Researcher: The target is a bacterial dTTP/UTP pyrophosphatase: MSKANLENHHPGEDRDLDTSQTKDTRFREEGSRKKPLILASASPRRIELLKQIGIVPDDVIPADIDETPLKGELPRDLALRLSREKALAVSKENSESFILAADTVVETGRSVLDKTVNEGQARAALAKLSGKRHRVYGGITLVKPDGRTISRLCTTHVQFKRLSAADTEAYIASKEWDGKAGGYAIQGLAAGYIKFIRGSYSNVVGLSLYDTMKILDGAGYKPG

The starting binder is a nanobody of 121 residues: QVQLVESGGGLVQAGGSLRLSCAASGYTSSIGLMGWFRQAPGKEREGVAAMYVSVGTALYADSVKGRFTISRDKGKNTVYLQMDSLKPEDTATYYCAARPGPPYPNRKLQWGQGTQVTVSS

Folding the sequences together gives this model.
Amino acid sequence: MSKANLENHHPGEDRDLDTSQTKDTRFREEGSRKKPLILASASPRRIELLKQIGIVPDDVIPADIDETPLKGELPRDLALRLSREKALAVSKENSESFILAADTVVETGRSVLDKTVNEGQARAALAKLSGKRHRVYGGITLVKPDGRTISRLCTTHVQFKRLSAADTEAYIASKEWDGKAGGYAIQGLAAGYIKFIRGSYSNVVGLSLYDTMKILDGAGYKPG
Amino acid sequence: QVQLVESGGGLVQAGGSLRLSCAASGYTSSIGLMGWFRQAPGKEREGVAAMYVSVGTALYADSVKGRFTISRDKGKNTVYLQMDSLKPEDTATYYCAARPGPPYPNRKLQWGQGTQVTVSS
């Protein structure tokens, strides 16, 4: 975002926290003094979430790591470990940078519900979620320019109503399940199936913004 | 040396369209972010649209969402800004800008010379 807007956000906009309404995508003109922020995730949802709190990464470099769970690894530990490994993998080639990574793991009955990429997987995920509570773990890791790391885990509880056959067919037809951990996206039709959420809505979307702000503030990152 | 060359500006009536191009040369490292800024007389320069080159994800200023589209020619360091449904308020000098990608944390934007867009009523 441009720093040159002296009265930032006043023309027709009235907010304390920058949101989507009249959000000018402000690309700041800055010298080279600030360390860059790199998002180690390909997720468009995480990019949009960061923009919601006024953070535009200087680059987006997806990590390519082995995401296979370790033997006996709990879903919450998996989310944390993968967020750390993603951030560290990108930091190896990007010293002197802030590297932010995240990983989302959906758990029901102590099983992980992976990303769904076909209708059969999506149906199986919905069947496991129907009428039950599940957990969404969001692991978040920041690697600082000095190489030190900060990690946080966000846990959010979500309860689906019991899904009728008609509900399931409508959701499958929507294709909103494609590429989503747990087989659903809360920002769409599935919001109508969710009876209860306890925790962070943004975590269920893909990145806890509260935890992200805490990590970045604690690390001395100044958003541009 | 890094060079950004804009083209495609001009005069157009409200409701019309223009397509801007920006060709980048002289980069020895990857380009991380590429996009467009604009500056109207007496106003501060503001971001219009940008693209994360590695993943192709675009960001837009709220004032241009739904009307402007940034795109890229794969295999070339060229970005385009398709500007539809133009309004007099879009009148400005449009600048191409690019930021080098890692491993070099140079946050300074590289700038083109600018191309004038004038939208008449």
């Amino acid at each position: 975002m441009s720093k040159a807007n002296l009265e930032n956000h006043h023309p027709g906009e009235d907010r304390d926290l920058d949101t989507s309404q009249t959000k000018d995508t402000r690309f700041r003109e800055e010298g080279s003094r600030k360390k860059p922020l790199i998002l180690a995730s390909a997720s468009p949802r995480r990019i949009e979430l960061l923009k919601q709190i006024g953070i535009v990464p200087d680059d987006v470099i997806p990590a390519d790591i082995d995401e296979t769970p370790l033997k006996g690894e709990l879903p919450r530990d998996l989310a944390l470990r993968l967020s750390r490994e993603k951030a560290l993998a990108v930091s190896k080639e990007n010293s002197e940078s802030f590297i932010l990574a995240a990983d989302t793991v959906v758990e029901t009955g102590r099983s992980v519900l992976d990303k769904t990429v076909n209708e059969g997987q999506a149906r199986a995920a919905l069947a496991k979620l129907s009428g039950k509570r599940h957990r969404v773990y969001g692991g978040i890791t920041l690697v600082k320019p000095d190489g030190r790391t900060i990690s946080r885990l966000c846990t959010t509880h979500v309860q689906f109503k019991r899904l009728s056959a008609a509900d399931t067919e409508a959701y499958i037809a929507s294709k909103e399940w494609d590429g989503k951990a747990g087989g659903y996206a809360i920002q769409g039709l599935a919001a109508g199936y969710i009876k209860f959420i306890r925790g962070s809505y943004s975590n269920v979307v893909g990145l806890s913004l509260y935890d992200t702000m805490k990590i970045l503030d604690g690390a001395g990152y100044k958003p541009g | 040396q890094v060079q950004l060359v804009e083209s495609g500006g001009g005069l157009v009536q409200a409701g019309g369209s223009l397509r801007l191009s920006c060709a980048a040369s002289g980069y020895t490292s990857s380009i991380g972010l590429m996009g467009w800024f604009r500056q109207a007389p007496g106003k501060e320069r503001e971001g219009v649209a940008a693209m994360y080159v590695s993943v192709g994800t675009a960001l837009y200023a709220d004032s241009v969402k739904g009307r402007f589209t940034i795109s890229r020619d794969k295999g070339k360091n060229t970005v385009y800004l398709q500007m539809d449904s133009l309004k007099p308020e879009d009148t400005a000098t449009y600048y191409c800008a690019a930021r080098p990608g890692p491993p070099y944390p140079n946050r300074k934007l590289q700038w083109g010379q600018g191309t004038q867009v004038t939208v008449s009523s």

Where does it sit?

Modeller: On the target's P57 to P62 segment, which includes a strand, and the nearby helix residue I47. Numbering is sequential along each chain, not an antibody scheme. The binder's CDR2 covers I47 and V60, its CDR3 reaches D58 and I61, and its framework meets target loop residues F27 and E29. All structures and outcomes here come from computation, not from an assay.

Researcher: Is P102->A/P103->K/P105->Q, in CDR3, an improvement over the start?

Modeller: Yes, a predicted improvement, and it becomes the running best. Binder P102 lies against target I61 and N94, whereas A102 meets I38 and hydrogen-bonds through its backbone to D59. K103 gains a salt bridge to target E93, and Q105 gives up the contact with target P36. Removing prolines may let the loop settle differently, but no single swap can take the credit.

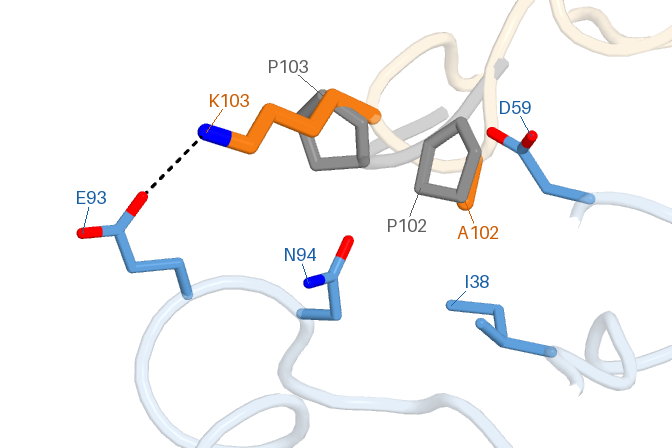
P102->A/P103->K near target I38, D59, E93 and N94, with the old binder overlaid on the new pose, old side chains gray, new ones orange and target residues blue. Each close-up shows one of several predicted models, with close polar atoms joined by dashes; the discussion ignores those that don't recur across predictions.

Researcher: How would you categorise Y52->R/L59->G/L109->F: affinity-enhancing, reducing or neutral?

Modeller: Strongly affinity-reducing in the prediction, with no reliable placement on the target. In the running best, CDR2's Y52 rests against target I47, P57, D59 and V60, and binder L59 also covers I47. L109, in CDR3, has no lasting contact. Stripping away the CDR2 packing is a plausible cause.

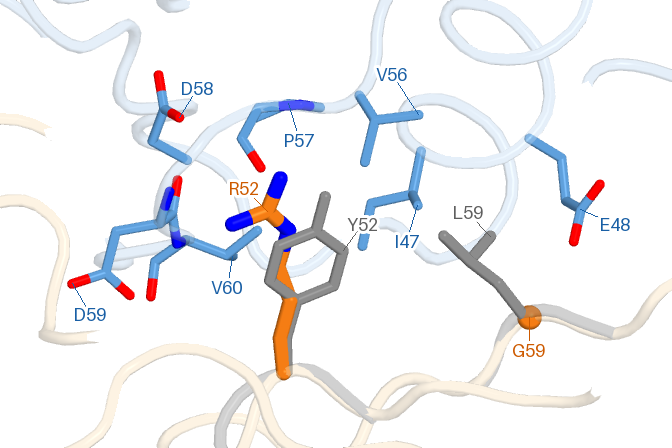
Y52->R/L59->G overlaid on the earlier pose, near target I47, P57, D59 and V60.

Researcher: How would Y52->S alone change engagement with the target?

Modeller: It greatly weakens predicted engagement, and again no dependable pose emerges. Serine keeps a hydroxyl, but is probably too short to replace either the ring's packing or its hydrogen bond to the backbone of target P57. This variant isolates the value of Y52.

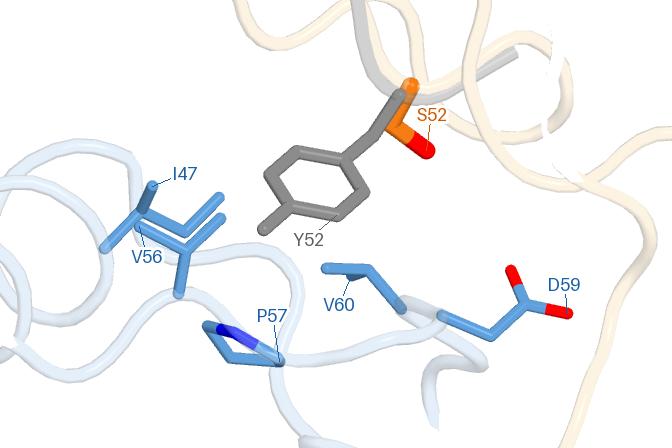
Y52->S overlaid on the earlier pose, near target I47, P57, D59 and V60.

Researcher: With A58->P in CDR2, would the complex be more or less stable?

Modeller: About equally stable, as modelled, so the swap is not kept. Binder A58 only grazes target E48, and proline makes no steady contact, so there seems little to gain or lose.

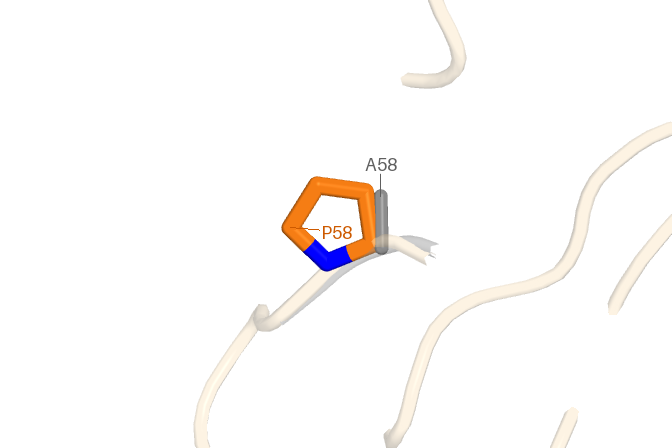
A58->P with the old binder overlaid on the new pose and no target residue close enough to draw.

Researcher: Does L33->Q/G101->N/R107->K improve on the running best?

Modeller: No, it's a predicted step backward. In CDR1, Q33 gains hydrogen bonds to the backbone of target P57 and D58, while binder position 101 still just brushes target D59. But R107's salt bridge, backbone hydrogen bond and packing with target D58 all go, and K107 lies against P36 instead. That loss may outweigh the new bonds, though the swaps are not separated.

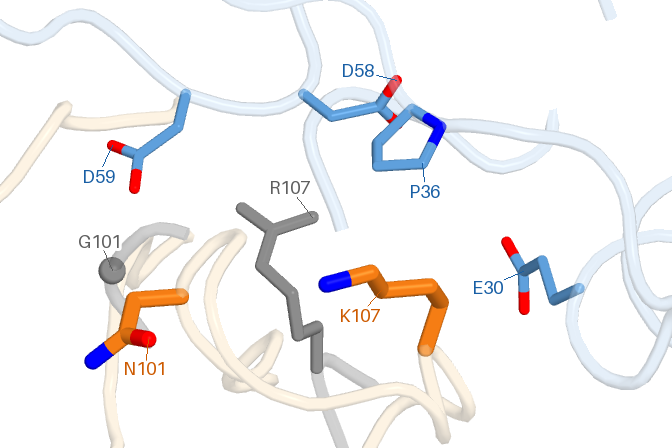
R107->K/G101->N with target E30, P36, D58 and D59.

Researcher: Which affinity category fits S54->F/G101->S?

Modeller: Affinity-neutral by prediction, so the running best stands. Binder position 54 trades a hydrogen bond to the backbone of target V60 for packing against I61, and S101 bonds to target D59. The bond to target D58's backbone passes from binder R107 to R99. Gains and losses may roughly cancel.

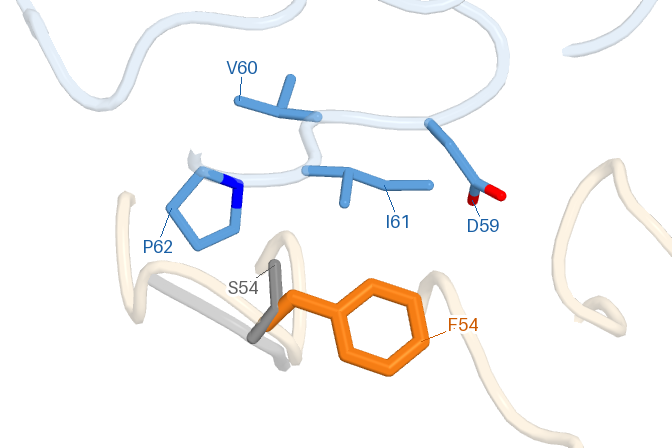
S54->F near target D59, V60, I61 and P62, with the old binder overlaid on the new pose.

Researcher: What does L109->F alone do to engagement?

Modeller: It strengthens modelled engagement and joins the running best. Neither side chain holds a steady target contact here, so direct contacts don't explain the gain. The pose shifts, with binder R99 replacing R107 at the backbone of target D58. This swap also appears in the triple with Y52->R, which shows how a group can conceal a useful change.

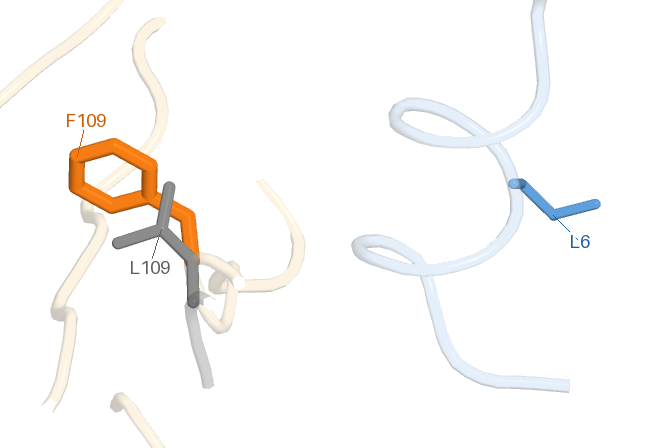
L109->F with target L6.

Researcher: With F109 in place, would A58->P make the complex more or less stable?

Modeller: About equally stable again in the prediction, and it is left out. The pose moves, but only a glancing contact with target E48 disappears.

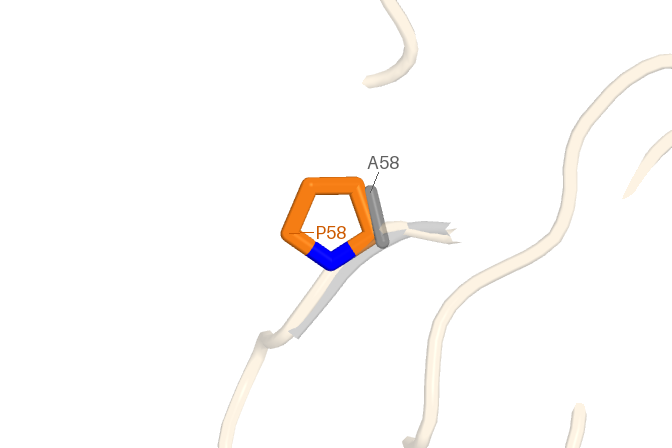
A58->P with the old binder superimposed on the new pose and no target residue within drawing range.

Researcher: Is S54->M/V55->I/K108->E an improvement?

Modeller: No, it's computed to be a step backward. M54 lies against target I61 and P62 but loses the hydrogen bond to V60. I55 meets the same target residues as valine: A42, V60 and P62. The charge reversal at binder 108 exchanges faint contacts with target N8 and H9 for one with R33. The earlier F54 variant loses the same bond at no net cost, so the cause remains unclear.

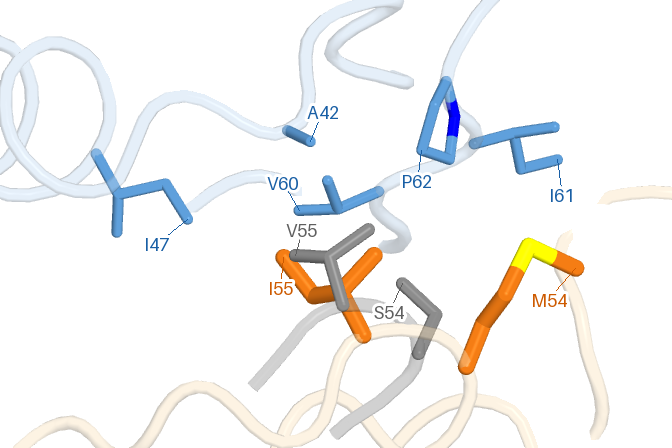
V55->I/S54->M with target A42, I47, V60, I61 and P62.

Researcher: How would you categorise G32->L/R99->K?

Modeller: Sharply affinity-reducing, as predicted by a complex that no longer has a trustworthy pose. Binder R99 holds target D58 by a salt bridge and a backbone hydrogen bond, while G32 in CDR1 skims target D59. Lysine keeps the charge but lacks arginine's broad hydrogen-bonding group, and leucine may crowd a spot suited to glycine. Either could be responsible.

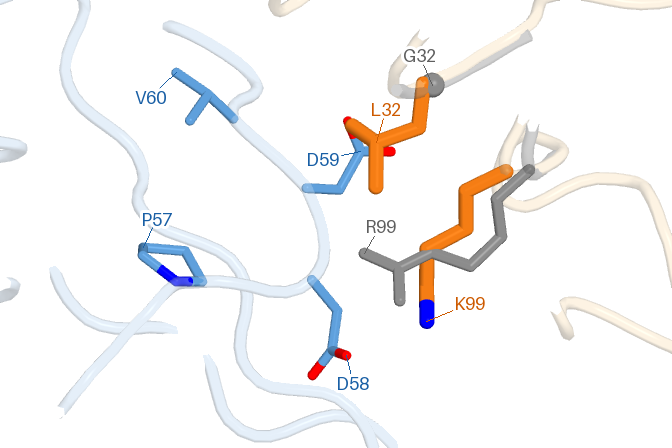
R99->K/G32->L overlaid on the earlier pose, near target P57, D58, D59 and V60.

Researcher: How would A58->P/Q105->P change engagement?

Modeller: It strengthens predicted engagement, and both swaps enter the running best, restoring the original P105. Neither proline touches the target consistently. Since A58->P alone is neutral on this background, the gain points to P105, by itself or together with P58. A stiffer loop is one possible reason, but the contacts don't settle it.

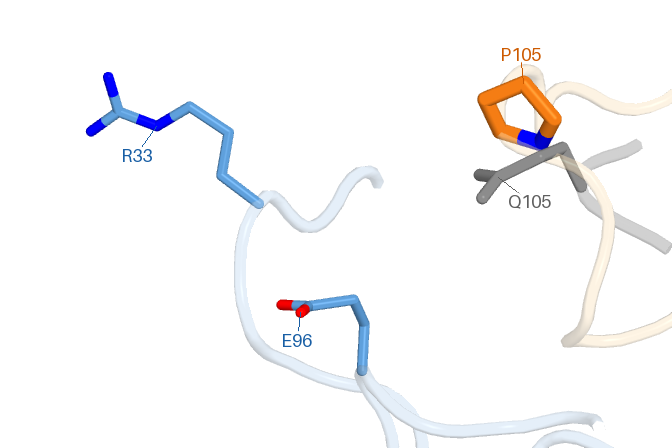
Q105->P with target R33 and E96.

Researcher: If A102->V went in, would the complex be more or less stable?

Modeller: Less stable, by prediction. Binder A102 now nestles against target P36, I38 and D59. Valine keeps those contacts and the backbone hydrogen bond to D59, and even adds D58, but the pose shifts. Its branched side chain may be too bulky here: an extra contact need not mean a better fit.

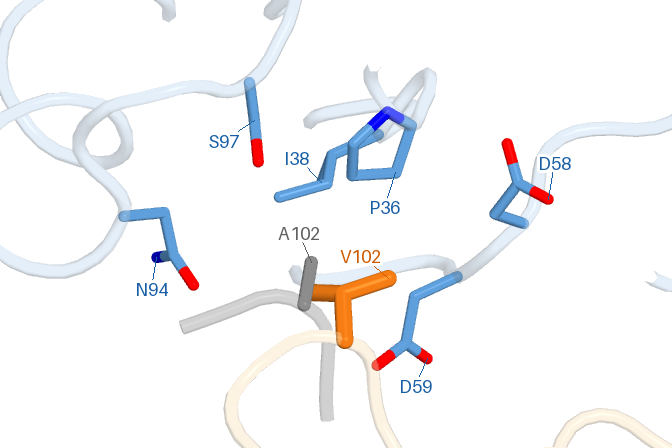
A102->V with target P36, I38, D58 and D59.

Researcher: Is T57->V/A102->P an improvement over the running best?

Modeller: No, the prediction is a step backward. In CDR2, V57 covers target P44 and I47 just as threonine does. P102 loses target P36 and I38, along with the backbone hydrogen bond to D59. Proline has no amide hydrogen to donate, making it the likelier cause, although T57->V may contribute.

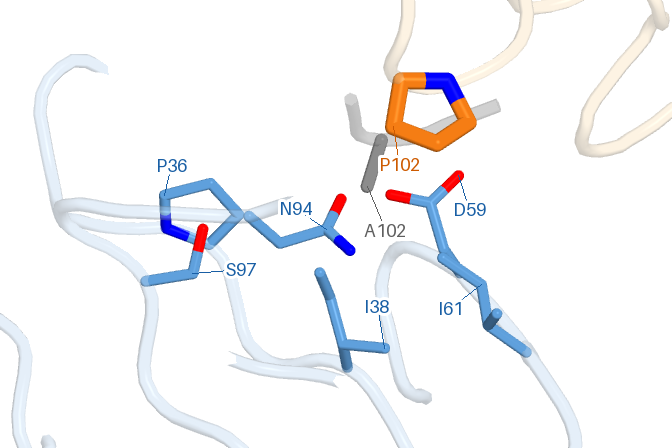
A102->P with target P36, I38, D59 and I61.

Researcher: Is L33->I/K103->R affinity-enhancing, reducing or neutral?

Modeller: It is expected to be affinity-reducing. Binder L33 now leans on target F27, and isoleucine loses that contact. R103 forms a salt bridge with target E93, which K103 by this stage hardly reaches. A possibly solvent-exposed charge pair may not repay the lost hydrophobic packing.

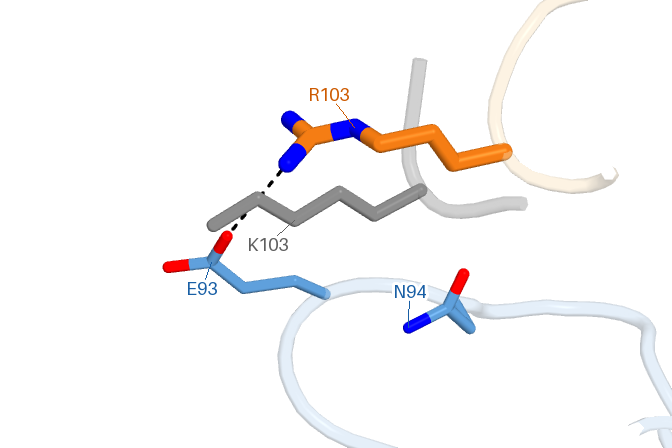
K103->R with target E93 and N94.

Researcher: What would R99->H do to engagement?

Modeller: It weakens computed engagement. The hydrogen bond to the backbone of target D58 goes, histidine finds no steady partner, and binder A102 stops packing against target D59. Arginine's reach and hydrogen-bonding geometry probably help seat CDR3.

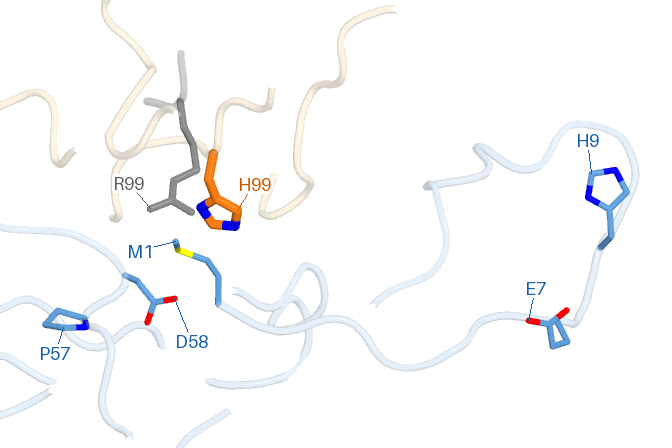
R99->H with target M1, E7, H9, P57 and D58.

Researcher: Would Y52->L/L59->M/K103->H leave the complex more or less stable?

Modeller: Far less stable in the prediction, with no convincing pose. Binder L59 and K103 make only marginal contacts beforehand, so suspicion falls on losing Y52. Leucine is hydrophobic, but offers neither the flat ring nor the hydroxyl. That reading fits the arginine and serine variants too.

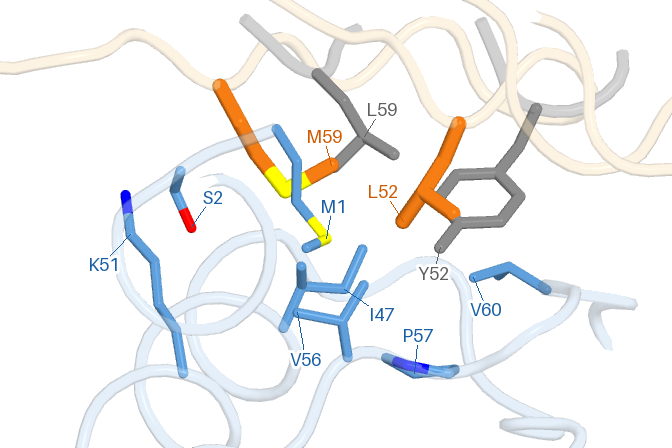
Y52->L/L59->M overlaid on the earlier pose, near target I47, K51, V56, P57 and V60.

Researcher: Which design is best overall?

Modeller: The one carrying A58->P/P102->A/P103->K/L109->F relative to the start: QVQLVESGGGLVQAGGSLRLSCAASGYTSSIGLMGWFRQAPGKEREGVAAMYVSVGTPLYADSVKGRFTISRDKGKNTVYLQMDSLKPEDTATYYCAARPGAKYPNRKFQWGQGTQVTVSS

It is predicted to bind far better than the start, with a confidently modelled interface in which F109 now rests against target F27.

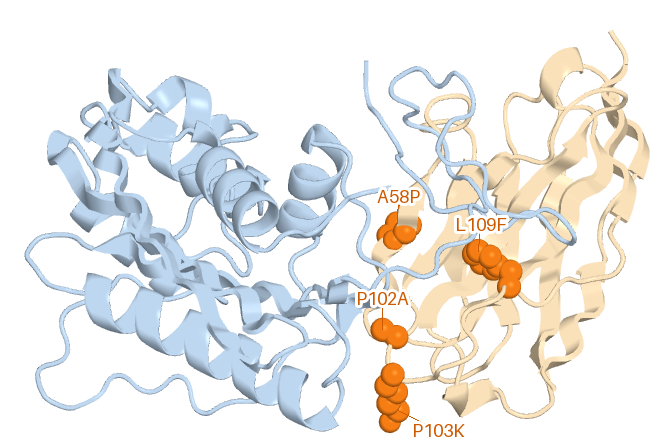
The final complex, with the target pale blue, the binder pale orange and side chains that differ from the start as orange spheres.

Researcher: What does this target want from a binder?

Modeller: The predictions favor snug packing combined with hydrogen bonds along the target's P57 to V60 stretch. In CDR2, that means tyrosine at 52, spanning target I47 and V60 and bonding to P57, supported by S54, V55 and T57. In CDR3, they favor arginines at 99 and 107 facing target D58, and a small residue with a free backbone amide at 102. Target F27 is met by a hydrophobic group of binder residues: L33, F37, A50 and F109. Proline is favored at 105, at least alongside P58, despite making no steady contact.

They argue against replacing Y52, shortening R99 or enlarging A102. Less directly, because the evidence comes from combined swaps, they also discourage proline at 102, bulk at 32, and giving up R107 or L33 for new polar contacts.